Q: What surface of the target does this binder cover, and what are the starting sequences?

Target, a type III secretion system chaperone from Pseudochelatococcus lubricantis: MSTLADPTFLFSEFGRKLGLPDLKLDDNNAIRLTFDDIVIDAQYDPDKRHLILLSVIGNLPAAVDTERYANLLEVNLAGLLVGTGAIGLDRQENRLIYADHLSFEGLEQAAFEEFFRQSVNVAEAWRNLISSREFTADARPDAVSAGEQLASLRV

Starting design, an 86-residue minibinder: MIRIVKRDGRLTVYFPGEEPRTVEVSDLGALLELYFRLNVAREEVEVIDLDTGERTLIDMREGLRPSSTRARSPMQALVQALVGPR

Modelled complex:
């Protein structure tokens, strides 16, 4: 079935503009794109005519406190108020994952390409956030703790 | 105090002791980084909307204290002031 919102056509034209000839979904309707250090995994559902986008942002420190989770959730709320994507936590690997979706109903090429541009931009922002000094400042490496600091001062 | 001046979808952000920064409201990534900076700063934020003439004072410190009188959180108020309408 050929429509203006055909995934094959949309990805082909996107690839042409990126200098990636033959950009297409694989046999599982999936594709992986890398923009510098940002990896985008996407999968198309032909029955629902939507694309699911995931980007693994990175691992959280091993000992993330309640304040850090609250900060992540507060920023996530702001993101949901201005956009459609959100973060989630993979507890098994202790990593942050960004997710979004895109309906192909009435979707034009410009909006398709903008979705990827914005998704990369937002995923990069999340990565900068969890790598920032403001987020990591109170994280403690395994070799250093408050108790170890006080013990050192006693000598 | 952090001050943000809004005009034509452009935010000029004045952090004390720093050069002004420009953020486009259409740049979701930059907005997210700004929201994070404002959230962890825990300061009062004044938003001056030059398109409407409105001034909004948002106390991000109240996100750490109960406030029984507000209909929405400081974060919701901030988003409305920077990228409104609802």

A: It covers a mostly helical surface with a nonpolar center and a polar, largely acidic rim. The target's Val75, Leu77, Ala78, Leu81, Val82, Val122, Ala125, Trp126, Leu129 and Phe135 supply the greasy part. Around them sit its Glu67, Asn71, Glu74, Asn121, Asn128 and Glu134. The binder lays two helices here: the first, around residues 28 to 40, makes most of the contacts, and the second adds Met75, Val79 and Val83. The structures and binding effects discussed here are all computed predictions, not measurements, and whether any of these designs really binds is unknown.

Q: Start with Phe36→Ile. Phe36 sits on the binder's first helix and packs against the target's Val75, Leu129, Glu134 and Phe135. How does the mutant fare?

A: It is disfavored by the calculation, so the starting sequence remains the best design so far. The model no longer places the binder confidently, so no new contacts can be read. A likely reason is that isoleucine, though nonpolar, lacks the aromatic ring that fills this pocket.

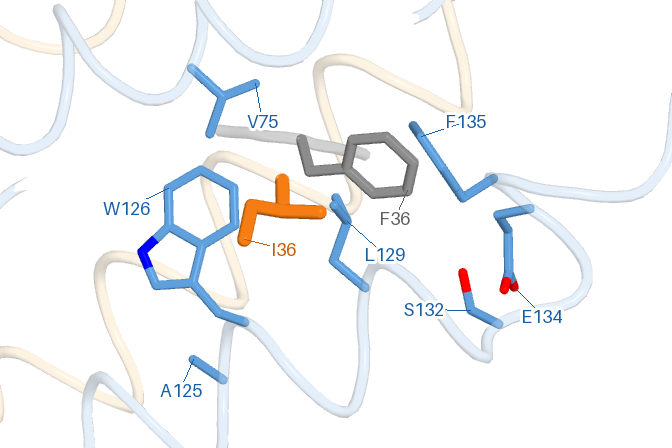
Close-up of Phe36→Ile, with the old side chain in gray, the new one in orange and the target's Val75, Ala125, Trp126, Leu129, Ser132, Glu134 and Phe135 in blue. Only one of the repeated predictions is pictured each time, with dashes for its possible hydrogen bonds; some don't hold up in repeat predictions, and the text doesn't count them.

Q: Next is Thr56→Tyr. Thr56 lies on a strand of the binder and has no steady contact with the target. Does changing it matter?

A: The calculation favors it, and the mutant becomes the best design so far. Yet Tyr56 has no steady target contact either, so the interface offers no explanation for the gain.

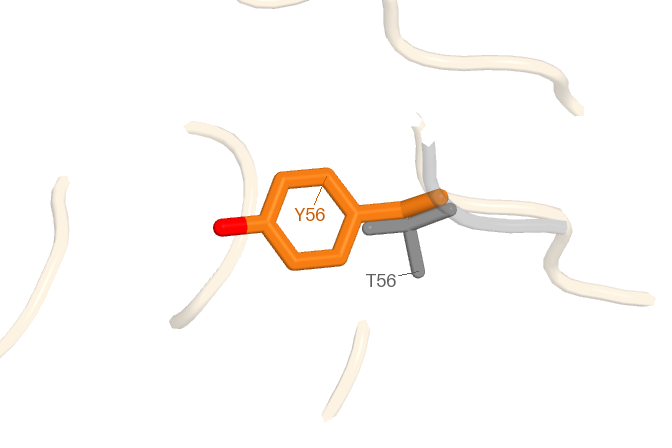
Close-up of Thr56→Tyr, with no target residue near enough to be drawn.

Q: What about Arg42→Lys? Arg42, in a loop after the first helix, forms a salt bridge with the target's Glu67.

A: The prediction is essentially neutral, and Arg42 stays. Lys42 only grazes Glu67. Both side chains are positively charged, which suits an acidic rim, and that may be why weakening this one contact costs so little.

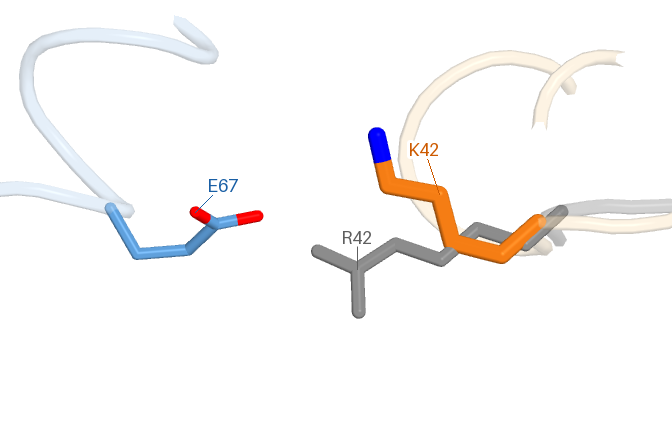
Close-up of Arg42→Lys beside the target's Glu67.

Q: Consider Glu33→His, on the first helix. Glu33 packs against the target's Ala125.

A: This mutation is strongly disfavored by the calculation, and the best design so far is unchanged. The binder loses its confident placement, so the contacts of His33 are unknown. One inference is that a ring fits this spot less well than the flexible acid does.

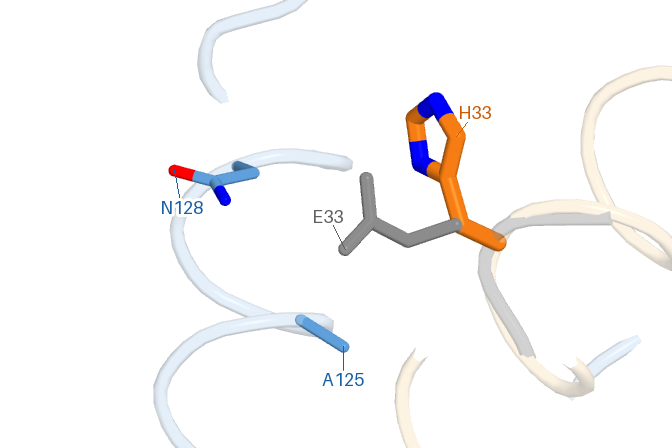
Close-up of Glu33→His, with the target's Ala125 and Asn128.

Q: Now Asn39→Ser, further along the same helix. Asn39 hydrogen-bonds to the target's Asn71 and Glu74 and also packs against Glu74.

A: The mutant is expected to enhance affinity, and it is carried forward. Ser39 keeps both hydrogen bonds. Around it, the binder's Tyr35 gains contact with Val75, Phe36 with Asn71, and Arg37 with Glu134, while Val40 loses Glu134. Perhaps the smaller polar side chain lets its neighbors settle closer without giving up the bonds.

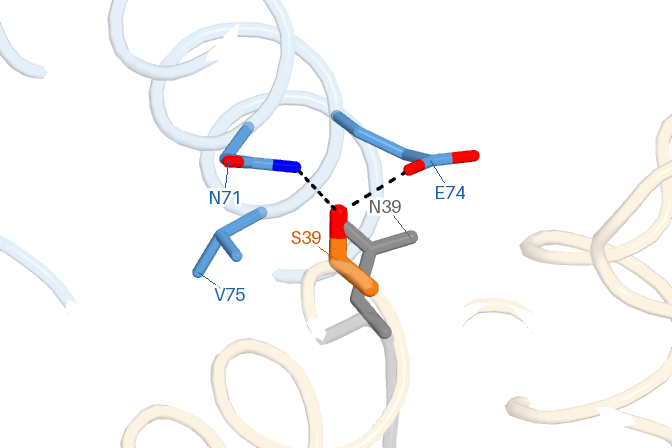
Close-up of Asn39→Ser, with the target's Asn71, Glu74 and Val75.

Q: Moving to the second helix, what does Met75→Leu do? Met75 packs against the target's Glu74 and Ala78.

A: It is expected to reduce affinity, so Met75 is retained. Leu75 keeps both contacts and adds Leu77, and the binder's Arg86 side chain now hydrogen-bonds to the backbone of Leu81. Against that, Tyr35 loses Val75 and Gln76 loses Leu81. The contacts give no clear reason for the result, since gains and losses are mixed.

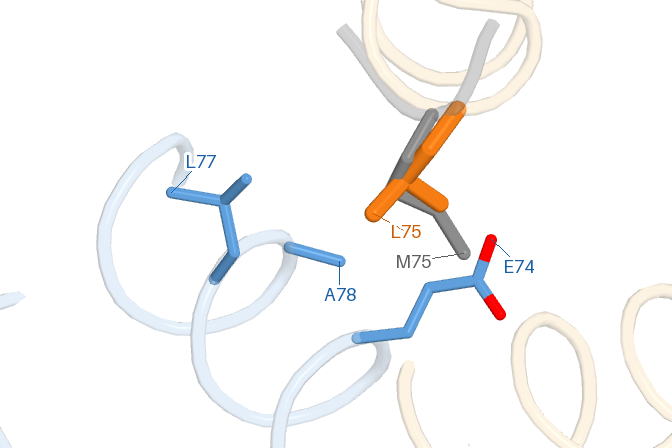
Close-up of Met75→Leu, with the target's Glu74, Leu77 and Ala78.

Q: How about Asp27→Arg, in the loop just before the first helix? Asp27 hydrogen-bonds to the target's Asn121.

A: The calculation sees little difference, and Asp27 stays in the best design so far. Arg27 has no steady contact with the target, so the original hydrogen bond is gone. Its loss at so little predicted cost suggests that this bond contributes only modestly.

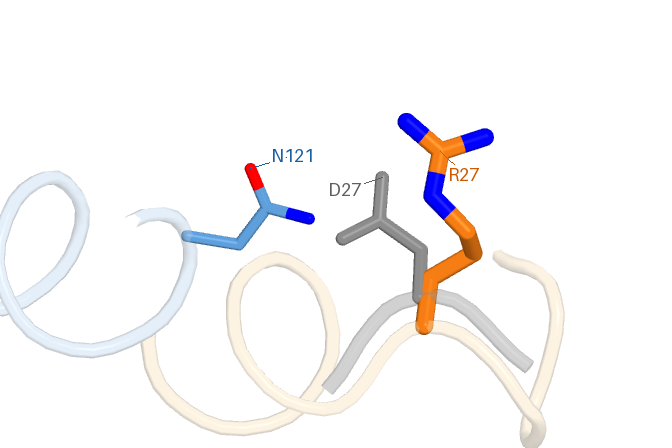
Close-up of Asp27→Arg, with the target's Asn121.

Q: Here is a double mutant: Gly29→Leu with Phe36→Ile. Gly29 makes a backbone hydrogen bond to the target's Asn121, and Phe36 now packs against Asn71, Val75, Leu129, Glu134 and Phe135.

A: The pair is strongly disfavored by the calculation, and neither mutation is kept. No confident placement survives, so there are no new contacts to compare. Phe36→Ile is already unfavorable alone in an earlier background, so it plausibly contributes here. The share belonging to Gly29→Leu cannot be separated.

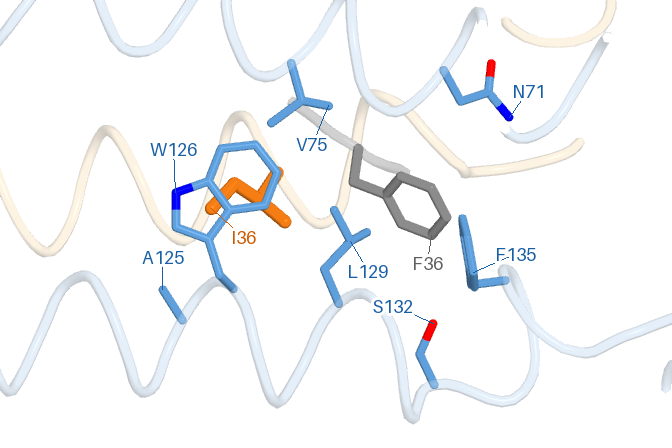
Close-up of Phe36→Ile in the double mutant with Gly29→Leu, showing the target's Asn71, Val75, Ala125, Trp126, Leu129, Ser132 and Phe135.

Q: Another pair: Leu32→Ile with Ser39→Pro, both on the first helix. Leu32 packs against the target's Val75, Val122 and Trp126, while Ser39 hydrogen-bonds to Asn71 and Glu74.

A: Together they are expected to reduce affinity greatly, and the best design so far stands. The model again finds no placement it trusts. Proline commonly disturbs helices and cannot offer serine's hydroxyl, so it is a reasonable suspect, but no single mutant here isolates it from Leu32→Ile.

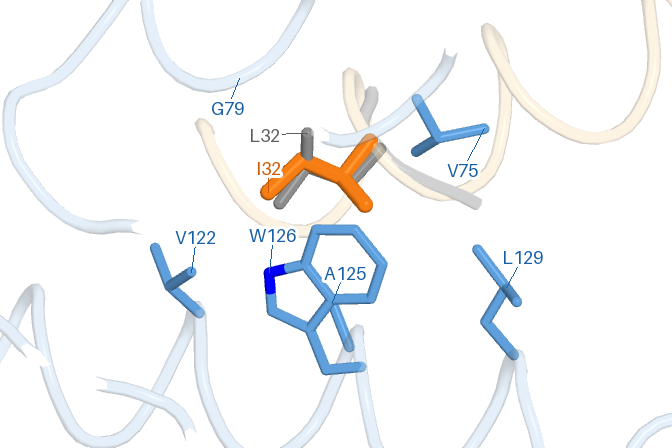
Close-up of Leu32→Ile in the double mutant with Ser39→Pro, showing the target's Val75, Gly79, Val122, Ala125, Trp126 and Leu129.

Q: Then Tyr35→Phe, which removes only a hydroxyl. Tyr35 packs against the target's Val75 and Ala78.

A: The calculation favors this mutant, which becomes the best design so far. Phe35 still packs against Ala78 but loses Val75, and the backbone of Ser39 gains a hydrogen bond to Asn71. The likely reason is polarity: the hydroxyl has no hydrogen bond to the target in the model, and a purely nonpolar ring suits a greasy surface.

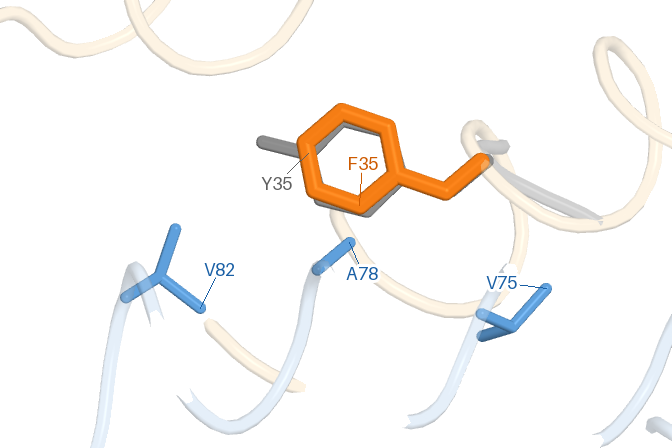
Close-up of Tyr35→Phe, with the target's Val75, Ala78 and Val82.

Q: What happens when Phe36→Arg and Met75→Val are combined? Phe36 packs against the target's Asn71, Val75, Leu129, Glu134 and Phe135; Met75 packs against Glu74 and Ala78.

A: The double mutant is strongly disfavored, and neither change is carried forward. Arg36 forms a salt bridge with Glu134 but otherwise packs only against Leu129. Val75 of the binder keeps Glu74 and Ala78 and adds Leu77. Elsewhere, the hydrogen bonds from Asp27 and Gly29 to Asn121 disappear, though Ser26, Leu31 and Leu32 pick up new contacts. One salt bridge probably cannot repay the lost aromatic packing, but the two mutations' effects remain entangled.

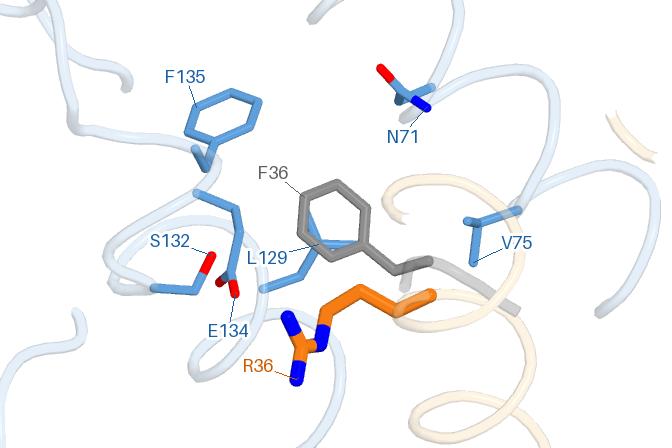
Close-up of Phe36→Arg in the double mutant with Met75→Val, showing the target's Asn71, Val75, Leu129, Ser132, Glu134 and Phe135.

Q: Does Met75→Lys do any better by placing a positive charge near the target's Glu74? Met75 packs against Glu74 and Ala78.

A: No; it is expected to reduce affinity greatly, and Met75 stays. Lys75 does form a salt bridge with Glu74, but it gives up Ala78. On the first helix, Leu28 loses Val122, Phe36 loses Asn71 and Arg37 loses Glu134, while Val40 gains Glu134. A charged side chain probably suits the nonpolar side of this spot poorly.

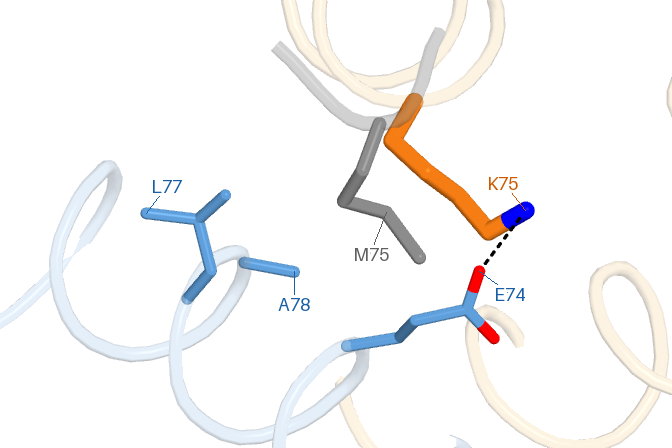
Close-up of Met75→Lys, with the target's Glu74, Leu77 and Ala78.

Q: Next, Gln76→Glu and Val83→Ala together, both on the second helix. Gln76 packs against the target's Leu81, and Val83 against Val82.

A: The pair is favored by the calculation and is carried forward as the best design so far. Glu76 still packs against Leu81, Ala83 hardly reaches Val82, and the backbone hydrogen bond from Ser39 to Asn71 is lost. These contacts do not account for the improvement, nor can it be assigned to either mutation.

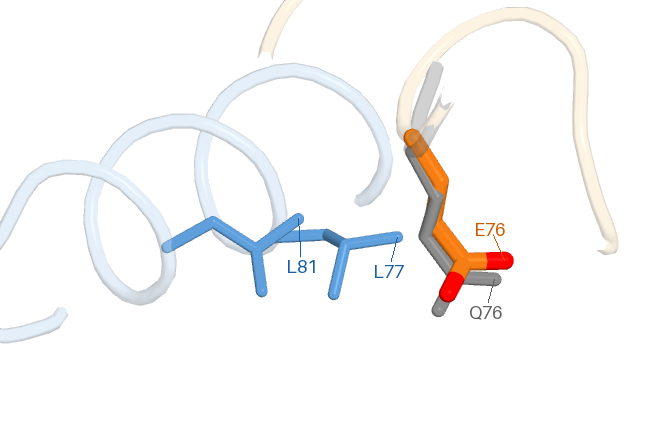
Close-up of Gln76→Glu in the double mutant with Val83→Ala, showing the target's Leu77 and Leu81.

Q: Phe36→Gln returns to the first helix. Phe36 packs against the target's Asn71, Val75, Leu129, Glu134 and Phe135.

A: The calculation strongly disfavors it, so Phe36 is kept. Gln36 holds on to Val75 and Leu129 only. The binder's Arg37 also loses its packing and salt bridge with Glu134, and Val40 trades Asn71 for Glu134. A polar, non-aromatic side chain is likely a poor match for this largely nonpolar pocket.

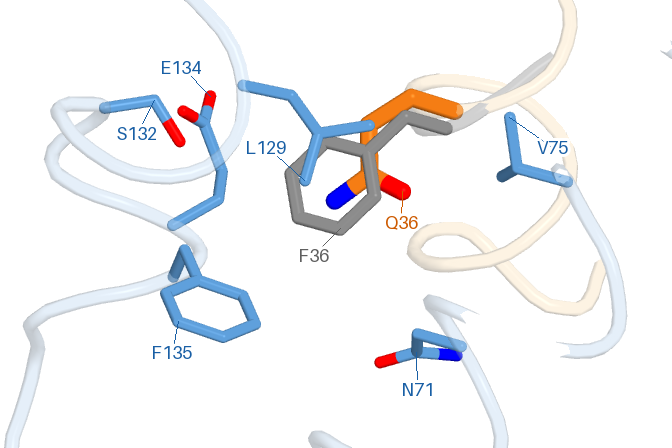
Close-up of Phe36→Gln, with the target's Asn71, Val75, Leu129, Ser132, Glu134 and Phe135.

Q: And Glu33→Tyr? In the current best, Glu33 packs against the target's Ala125 and hydrogen-bonds to Asn128.

A: This one is expected to reduce affinity, and Glu33 remains. Tyr33 packs against Asn128, Leu129 and Ser132, but the hydrogen bond and the Ala125 contact are gone. Leu32 also loses Val75 and Trp126, and Val40 loses Asn71. As with histidine, a ring here seems to fit less well than the acid, even when it finds new partners.

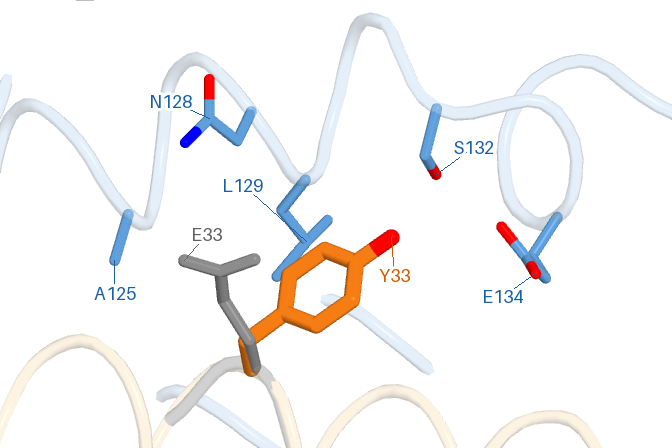
Close-up of Glu33→Tyr, with the target's Ala125, Asn128, Leu129, Ser132 and Glu134.

Q: What about Val79→Gln, on the second helix? Val79 packs against the target's Ala78 and Leu81.

A: It is strongly disfavored by the calculation, and Val79 stays. Gln79 keeps Leu81 but loses Ala78. Glu33 and Phe35 gain some packing, while Leu32 loses Trp126, Val40 loses Asn71 and Met75 loses Glu74. The probable reason is that a polar amide is poorly suited to a nonpolar patch.

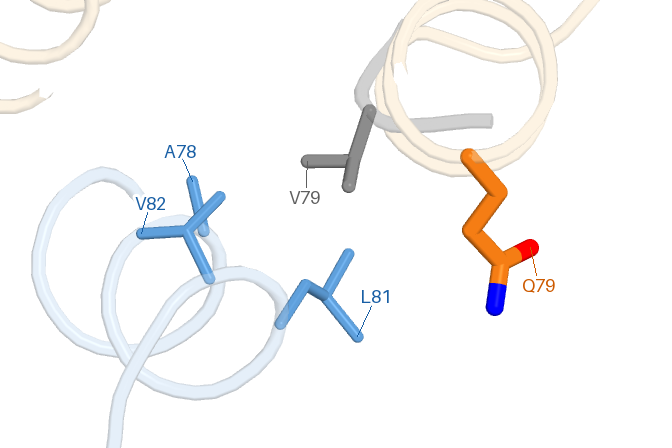
Close-up of Val79→Gln, with the target's Ala78, Leu81 and Val82.

Q: Which design stands as the overall best?

A: It is the one combining Thr56→Tyr, Asn39→Ser, Tyr35→Phe, Gln76→Glu and Val83→Ala. The calculation favors it strongly over the start, with a confidently modelled interface.

Final design: MIRIVKRDGRLTVYFPGEEPRTVEVSDLGALLELFFRLSVAREEVEVIDLDTGERYLIDMREGLRPSSTRARSPMEALVQALAGPR

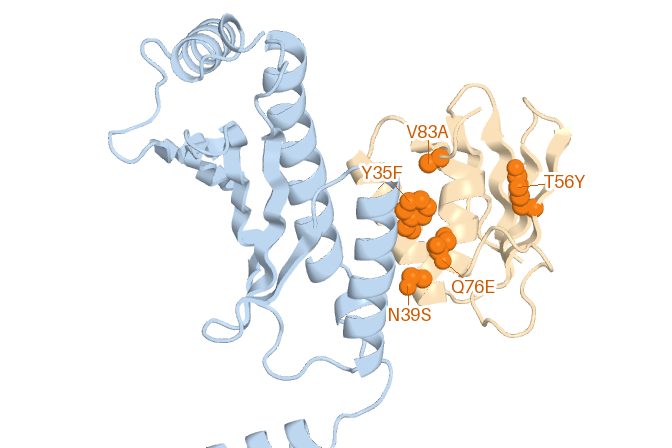
The whole final complex, with the target in pale blue, the binder in pale orange and the side chains that differ from the start as orange spheres.

Q: So what does this target want from a binder?

A: The predictions favor a nonpolar core with polar contacts at its edge. Position 36 is the clearest case: keep phenylalanine against Val75, Leu129 and Phe135, because isoleucine and glutamine both fare worse alone, and arginine fails in a pair. Position 35 favors phenylalanine over tyrosine beside Ala78. On the second helix, keep valine at 79 and methionine at 75; lysine at 75 is much worse despite its salt bridge, and even leucine loses ground for reasons the contacts leave open.

At the rim, serine at 39 is favored for bonding Asn71 and Glu74, and glutamate at 33 is preferred to histidine or tyrosine near Ala125 and Asn128. Positions 27 and 42 look tolerant: arginine at 27 and lysine at 42 change little. Leucine at 32 and glycine at 29 are sensible to keep, but their replacements are tested only in pairs. The benefit from 76 and 83 is likewise shared, and that from tyrosine at 56 is unexplained. Above all, avoid trading nonpolar packing in the center for a charge or an amide, even when a new salt bridge looks appealing.